We begin with a helical minibinder of 90 residues, set against CRISPR-associated endoribonuclease Cas2 3. Every structure and binding outcome here is predicted, not measured.

The target: MILVTYDVNTVEPGGRRRLRQVAKACQDYGQRVQNSVFEVEVDPARWVALKARLEAIIDPALDSLRYYDLGANWQRRVDHVGAKPAVDLHGPLIL

Our starting design: SRRMRKFKRLAKRLLRRIDDPDELRRAEDDITIGVKAINYMENGEGSMSKEFLKEMLADVRNGLVELARKDKKLAKEIKKFFNSLIRELD

Predicted starting complex, target first:
Amino acid sequence: MILVTYDVNTVEPGGRRRLRQVAKACQDYGQRVQNSVFEVEVDPARWVALKARLEAIIDPALDSLRYYDLGANWQRRVDHVGAKPAVDLHGPLIL
Amino acid sequence: SRRMRKFKRLAKRLLRRIDDPDELRRAEDDITIGVKAINYMENGEGSMSKEFLKEMLADVRNGLVELARKDKKLAKEIKKFFNSLIRELD
């Protein structure tokens, strides 16, 4: 599982388009867990495809993109039950 | 876990101190990343290097300390909390 986080500069006119495209790409491959943080659990081929797509969208002079590879066996803790994504208080912060 | 409960208390204090919507969004993102890092420390199975996990923890520490800059006591507590976690990986 990989956490993808991004910070897209929206001051410039093209920034809102890049932000929408980054979010769409992340949503196609994973699940939003916070504003600009996605969980992505895909095989290596799909990861390469997502990474290539994100890097094609990002403007490296204005934006930042970070990946945290948490490993293949990453699982949810047993102390969390129920549907956190449907909760209005940003999921992990509600404990 | 005690570490997760401590972090969540610090996170709640930080969120109550932030009025700017952009800073609030950044805090929420960094807190979420911090929760994932601490979960990995406690429950992860795998070969993530200690160096990578330290870098992840340091990224969260630096972001939250900056967001807490107007409250020196809170910023110091956040820094101390994360530095302690990083030291455990040594």

Binder helix 2 supplies most of the interface. Its R25, E28, D29 and T32 hydrogen-bond with target Q34 to S36, while I33 rests on the target's strands and K36 forms a salt bridge with target E39. From helix 3, F52, M56 and D59 gather around target Y68.

We compare each candidate with the working design, the best so far. Substitutions are always in the binder.

## Candidate 1

K12R changes a helix 1 lysine that grazes target L95, and S47G changes a loop serine with no regular partner. The pair is expected to reduce affinity. No reliable bound arrangement emerges, so contacts cannot tell us why.

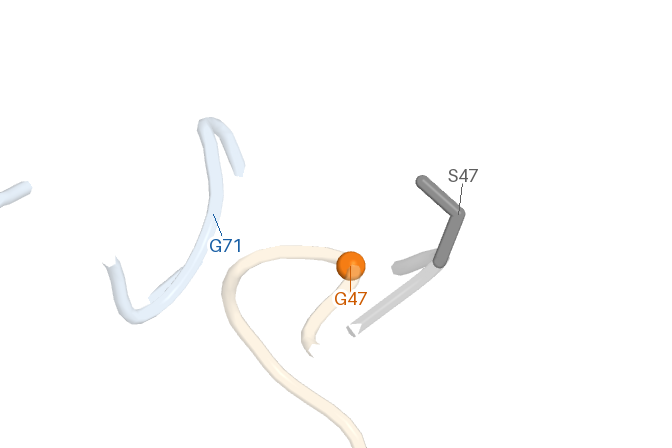
S47G near target G71, overlaid on the earlier pose, with the old residue gray, the new orange and the target blue. In every panel, a dashed line is a polar contact in that particular model; some don't hold up in repeat predictions, and the text doesn't count them.

## Candidate 2

In helix 2, E28S comes with N39I. E28 touches target Q34 and L93 and hydrogen-bonds to target N35; N39 has no lasting contact. This is also expected to reduce affinity, and the binder's placement becomes uncertain. Serine may be too short to reach glutamate's partners.

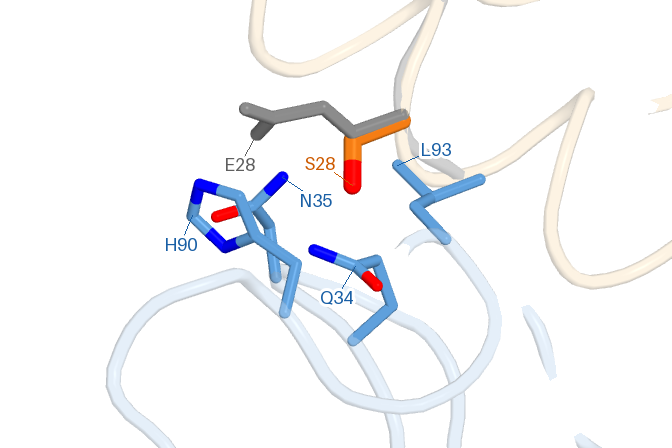
E28S overlaid on the earlier pose, near target Q34, N35 and L93.

## Candidate 3

Now take K12W, K36E and N39E. Only K36 is firmly engaged, with target L3 and E39. We expect reduced affinity, with no dependable pose. Plausibly, a glutamate facing target E39 turns attraction into repulsion.

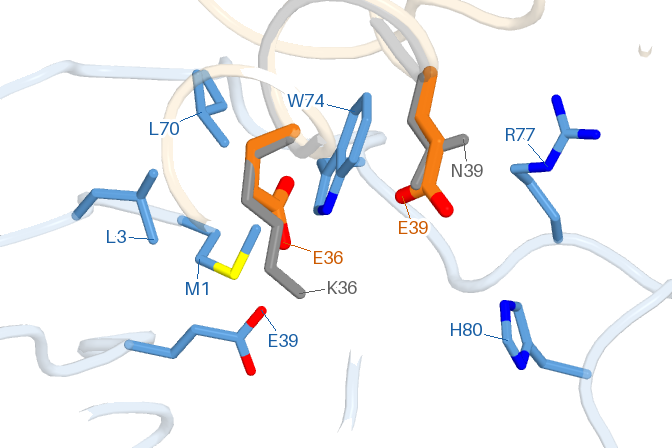
K36E and N39E overlaid on the earlier pose, near target L3, E39 and W74.

## Candidate 4

E28N, M48Y and F52L alter residues touching target N35, L70 and Y68, respectively. Together they are expected to reduce affinity. The complex is too uncertain to show which matters.

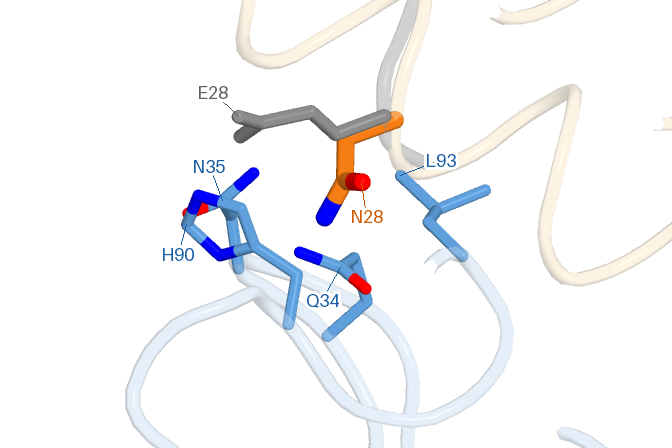
E28N overlaid on the earlier pose, beside target Q34 and N35.

## Candidate 5

N43H, in helix 2, joins S47G; neither original residue holds the target steadily. Again the expectation is reduced affinity, without a trustworthy pose. Both S47G candidates fare this way, so glycine may loosen the loop, though it is never tested alone.

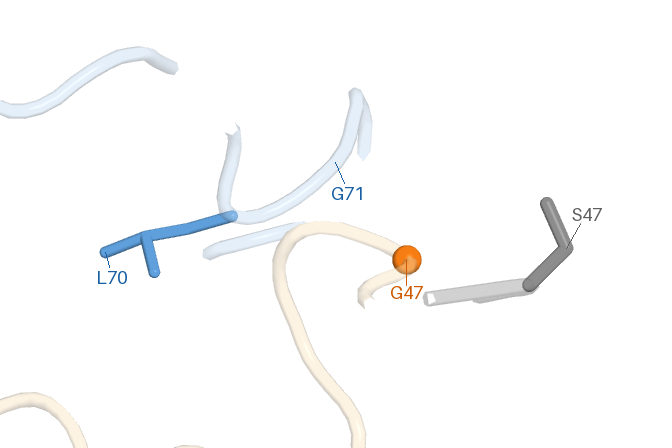
S47G overlaid on the earlier pose, near target L70 and G71.

## Candidate 6

Here N43H accompanies F52T, which replaces a helix 3 ring lying against target Y68. This pair is expected to enhance affinity greatly, and both substitutions enter the working design.

H43 makes no stable contact, while T52 still meets target Y68. The binder shifts: E55 reaches target Y68, D59 settles against target R66, and I33 trades target Y68 for L3. Perhaps the smaller threonine lets helix 3 seat better, but we cannot separate its effect from histidine's.

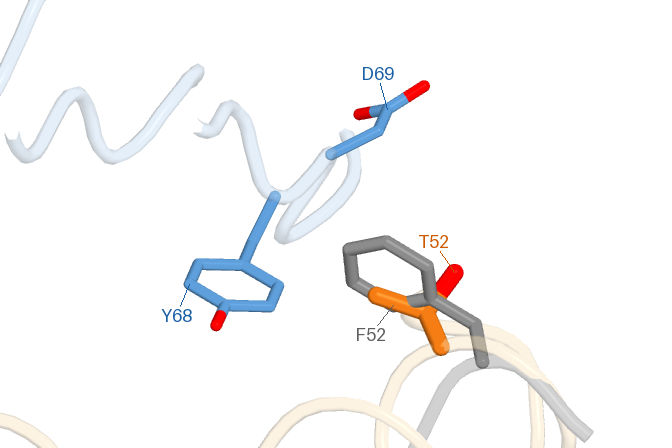
F52T beside target Y68 and D69, with the old binder overlaid on the new pose.

## Candidate 7

L15F changes a helix 1 leucine brushing target L93. D59S removes a salt bridge to target R66 and a hydrogen bond to target Y68. The candidate is expected to reduce affinity. F15 finds no partner and S59 only skims those of the aspartate, suggesting that the lost carboxylate helps anchor helix 3.

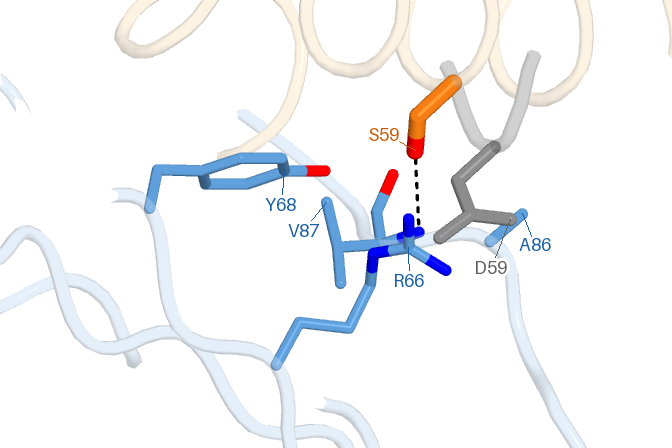
D59S with target R66 and Y68.

## Candidate 8

K36Y replaces the lysine touching target L3 and E39, while E66K and K80R change residues off the interface in helices 3 and 4. We expect these to enhance affinity, and all three are carried forward.

Y36 hydrogen-bonds to target E39 and lies against target L3, V33, L70 and W74. As the pose adjusts, R26 bonds to the backbone of target Y6, and I33 returns to target Y68. Tyrosine plausibly suits this site by covering a nonpolar patch while offering a hydroxyl to the acid, although its contribution is not isolated.

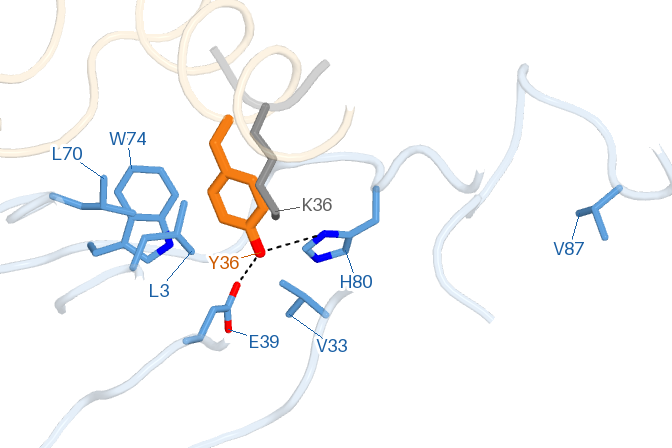
K36Y among target L3, V33, E39, L70 and W74.

## Candidate 9

Next come R26E and M56V. R26, in helix 2, meets target Y6 and D7, and M56 spans target Y68 and L70. A large reduction in affinity is expected, and no convincing pose remains. Glutamate may repel target D7, and valine may lack methionine's reach.

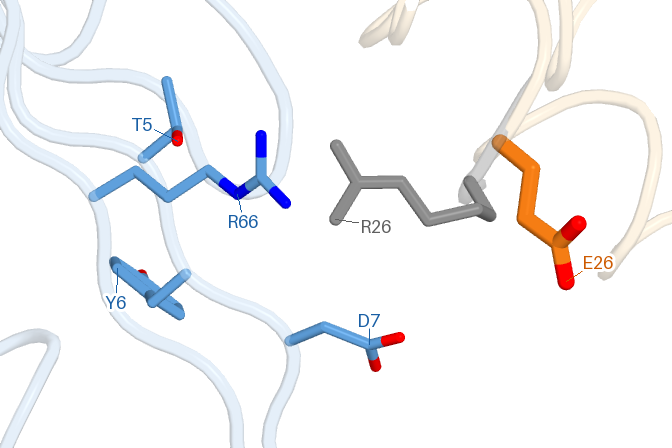
R26E near target Y6 and D7.

## Candidate 10

V35M changes an unengaged helix 2 residue, and Y36H changes the tyrosine covering the nonpolar patch. They are expected to reduce affinity sharply.

M35 only brushes target L93. H36 keeps the hydrogen bond to target E39 but loses target V33 and W74, and the bonds from R26 and S47 to the target backbone disappear. New hydrogen bonds from binder N39 and H43 apparently cannot compensate.

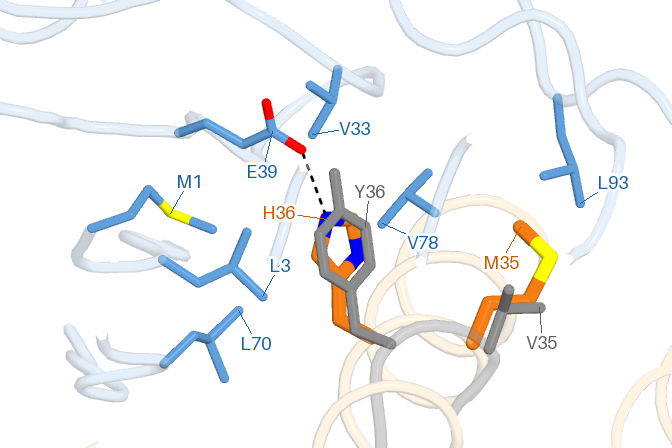
Y36H and V35M with target L3, V33, E39 and L93.

## Candidate 11

Y36H now comes with Y40S, so both helix 2 tyrosines touching target W74 change. Reduced affinity is the prediction. H36 retains target L3, E39 and W74 but loses V33 and L70, while S40 makes only glancing contacts. The smaller side chains probably leave the patch less well covered.

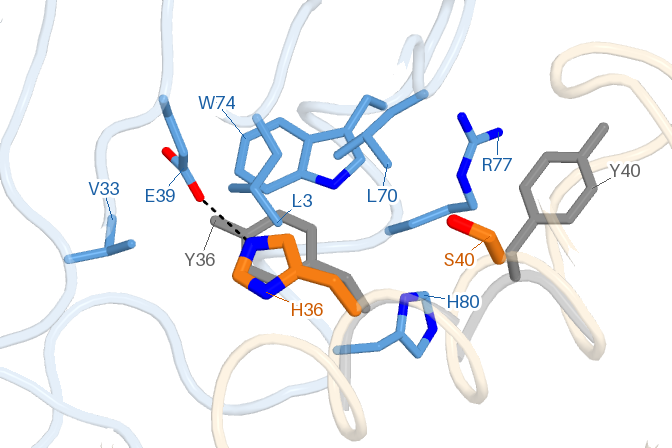
Y36H and Y40S with target L3, E39, L70 and W74.

## Candidate 12

Suppose Y36H instead accompanies K12R, at a position now free of the target. This is expected to reduce affinity substantially. R12 merely grazes target L95; H36 bonds to target E39 but again misses V33 and W74. Across the Y36H candidates, that hydrogen bond seems insufficient without tyrosine's broader packing.

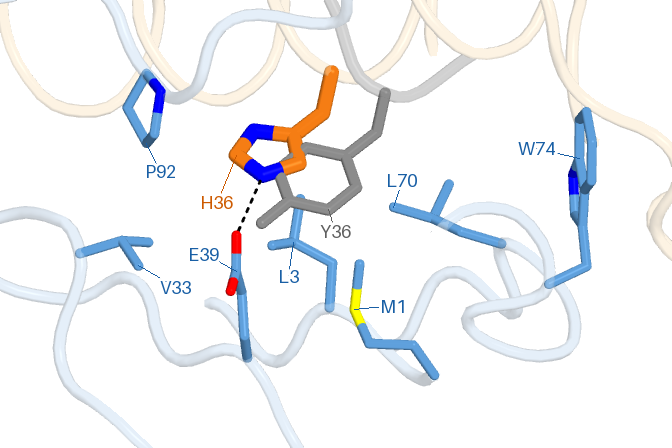
Y36H with target L3, V33, E39 and W74.

## Candidate 13

D29Q alters the aspartate bonded to the backbone of target N35 and S36. Alongside it, Y36D and M56K replace residues that both touch target L70. We expect greatly reduced affinity, and the binder cannot be placed reliably. Likely causes include charges on nonpolar surfaces, an acid facing target E39 and disturbed loop hydrogen bonds.

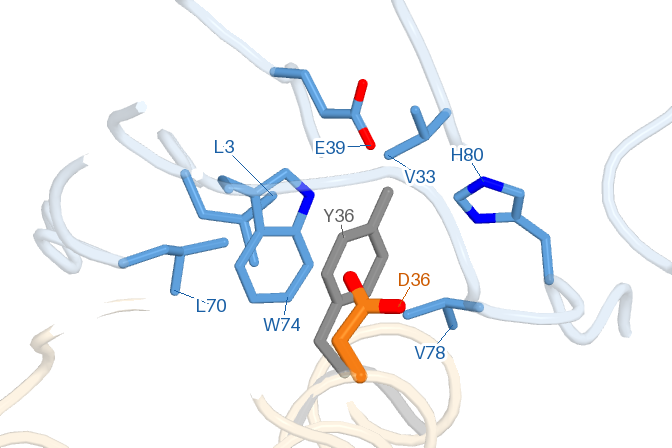
Y36D overlaid on the earlier pose, near target L3, E39 and L70.

## Candidate 14

Consider T32V, I33V and M56F. T32 hydrogen-bonds to target Q34, I33 touches target T5, V37 and Y68, and M56 bridges target Y68 and L70. The set is expected to reduce affinity.

Lacking a hydroxyl, V32 loses the hydrogen bond. V33 gains target L3 but gives up T5 and Y68, and F56 misses target L70. Any of these losses could contribute.

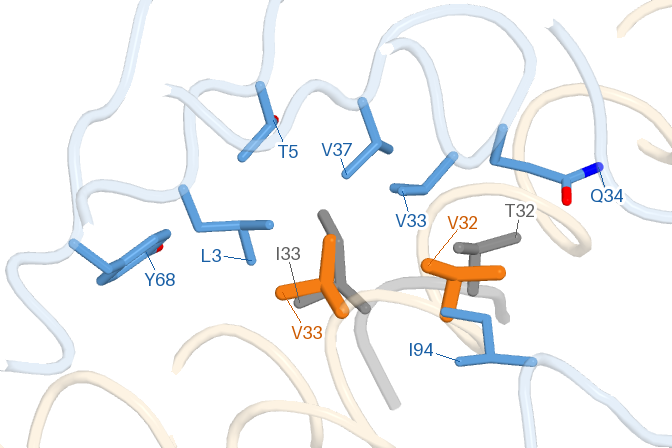
I33V and T32V with target T5, Q34, V37 and Y68.

## Candidate 15

Y40G removes a ring resting on target W74, and S47F replaces a serine bonded to the backbone of target A72. Affinity is expected to stay about the same, so we keep the working design. G40 loses contact, while F47 meets target N73. Either the old contacts matter little or the new one offsets them.

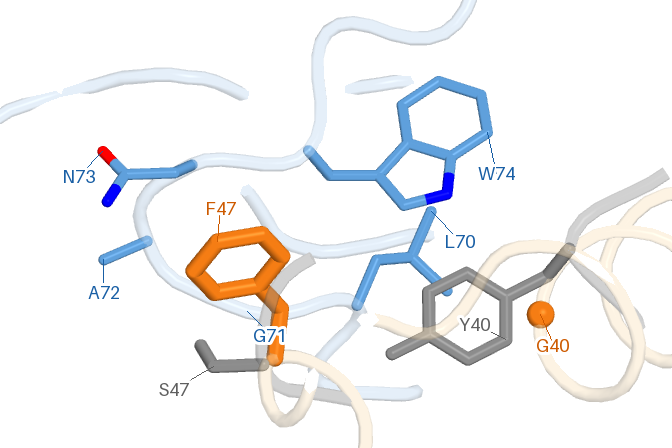
S47F and Y40G with target A72, N73 and W74.

## Candidate 16

S47F now joins M56F, changing the serine at target A72 and the methionine across target Y68 and L70. This combination is expected to reduce affinity.

F47 touches target G71, and F56 keeps only target Y68. Both M56F candidates also separate T52 from that tyrosine, suggesting that a rigid ring fits less comfortably than flexible methionine.

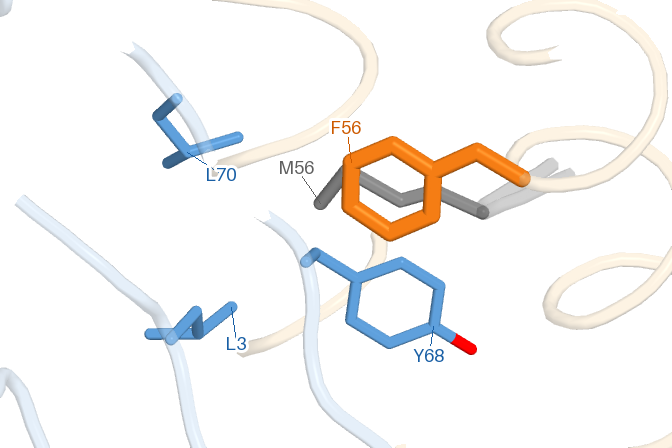
M56F with target L3, Y68 and L70.

## Candidate 17

R26N and T32S change residues hydrogen-bonded to target Y6 and Q34, respectively, while E45M removes a loop salt bridge to target R77. We expect them to reduce affinity.

N26 scarcely reaches target D7, S32 touches target Q34 without a hydrogen bond, and M45 meets target Q75. The lost polar interactions probably outweigh the new packing.

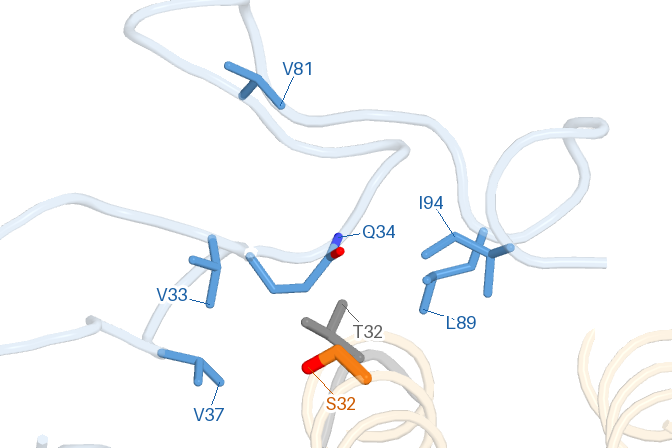
T32S with target V33, Q34 and V37.

## What the target wants

The best design overall is candidate 8, carrying K36Y, N43H, F52T, E66K and K80R. Together these are expected to enhance affinity greatly over the start, with a confidently modelled interface.

Its sequence: SRRMRKFKRLAKRLLRRIDDPDELRRAEDDITIGVYAINYMEHGEGSMSKETLKEMLADVRNGLVKLARKDKKLAKEIKRFFNSLIRELD

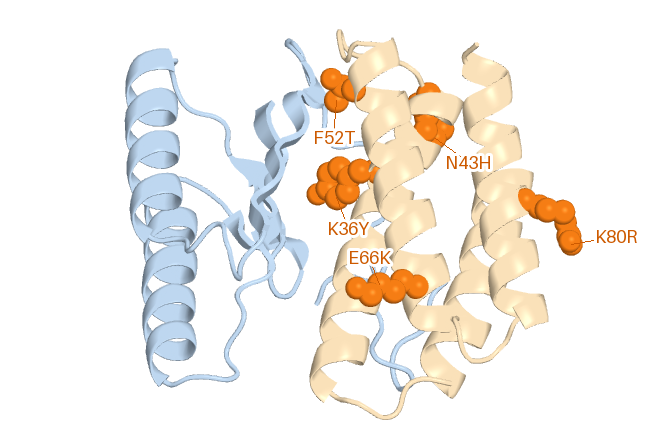
The final complex, with the target pale blue, the binder pale orange and side chains that differ from the start as orange spheres.

Since substitutions always come in groups, our lessons are inferences. Along binder helix 2, the predictions favor a long, positive R26 near target Y6 and D7, and hydrogen-bonding R25, E28, D29 and T32 at target Q34 to S36. They favor nonpolar I33 on the strands, and Y36 combining broad packing with a bond to target E39.

On helix 3, they favor small T52 and flexible, nonpolar M56 around target Y68, with acidic D59 beside target R66. Binder positions 40 and 47 appear to tolerate change in some combinations. The predictions argue against acids at 26 or 36, histidine at 36, a ring or charge at 56, and shortening the polar side chains that reach the target.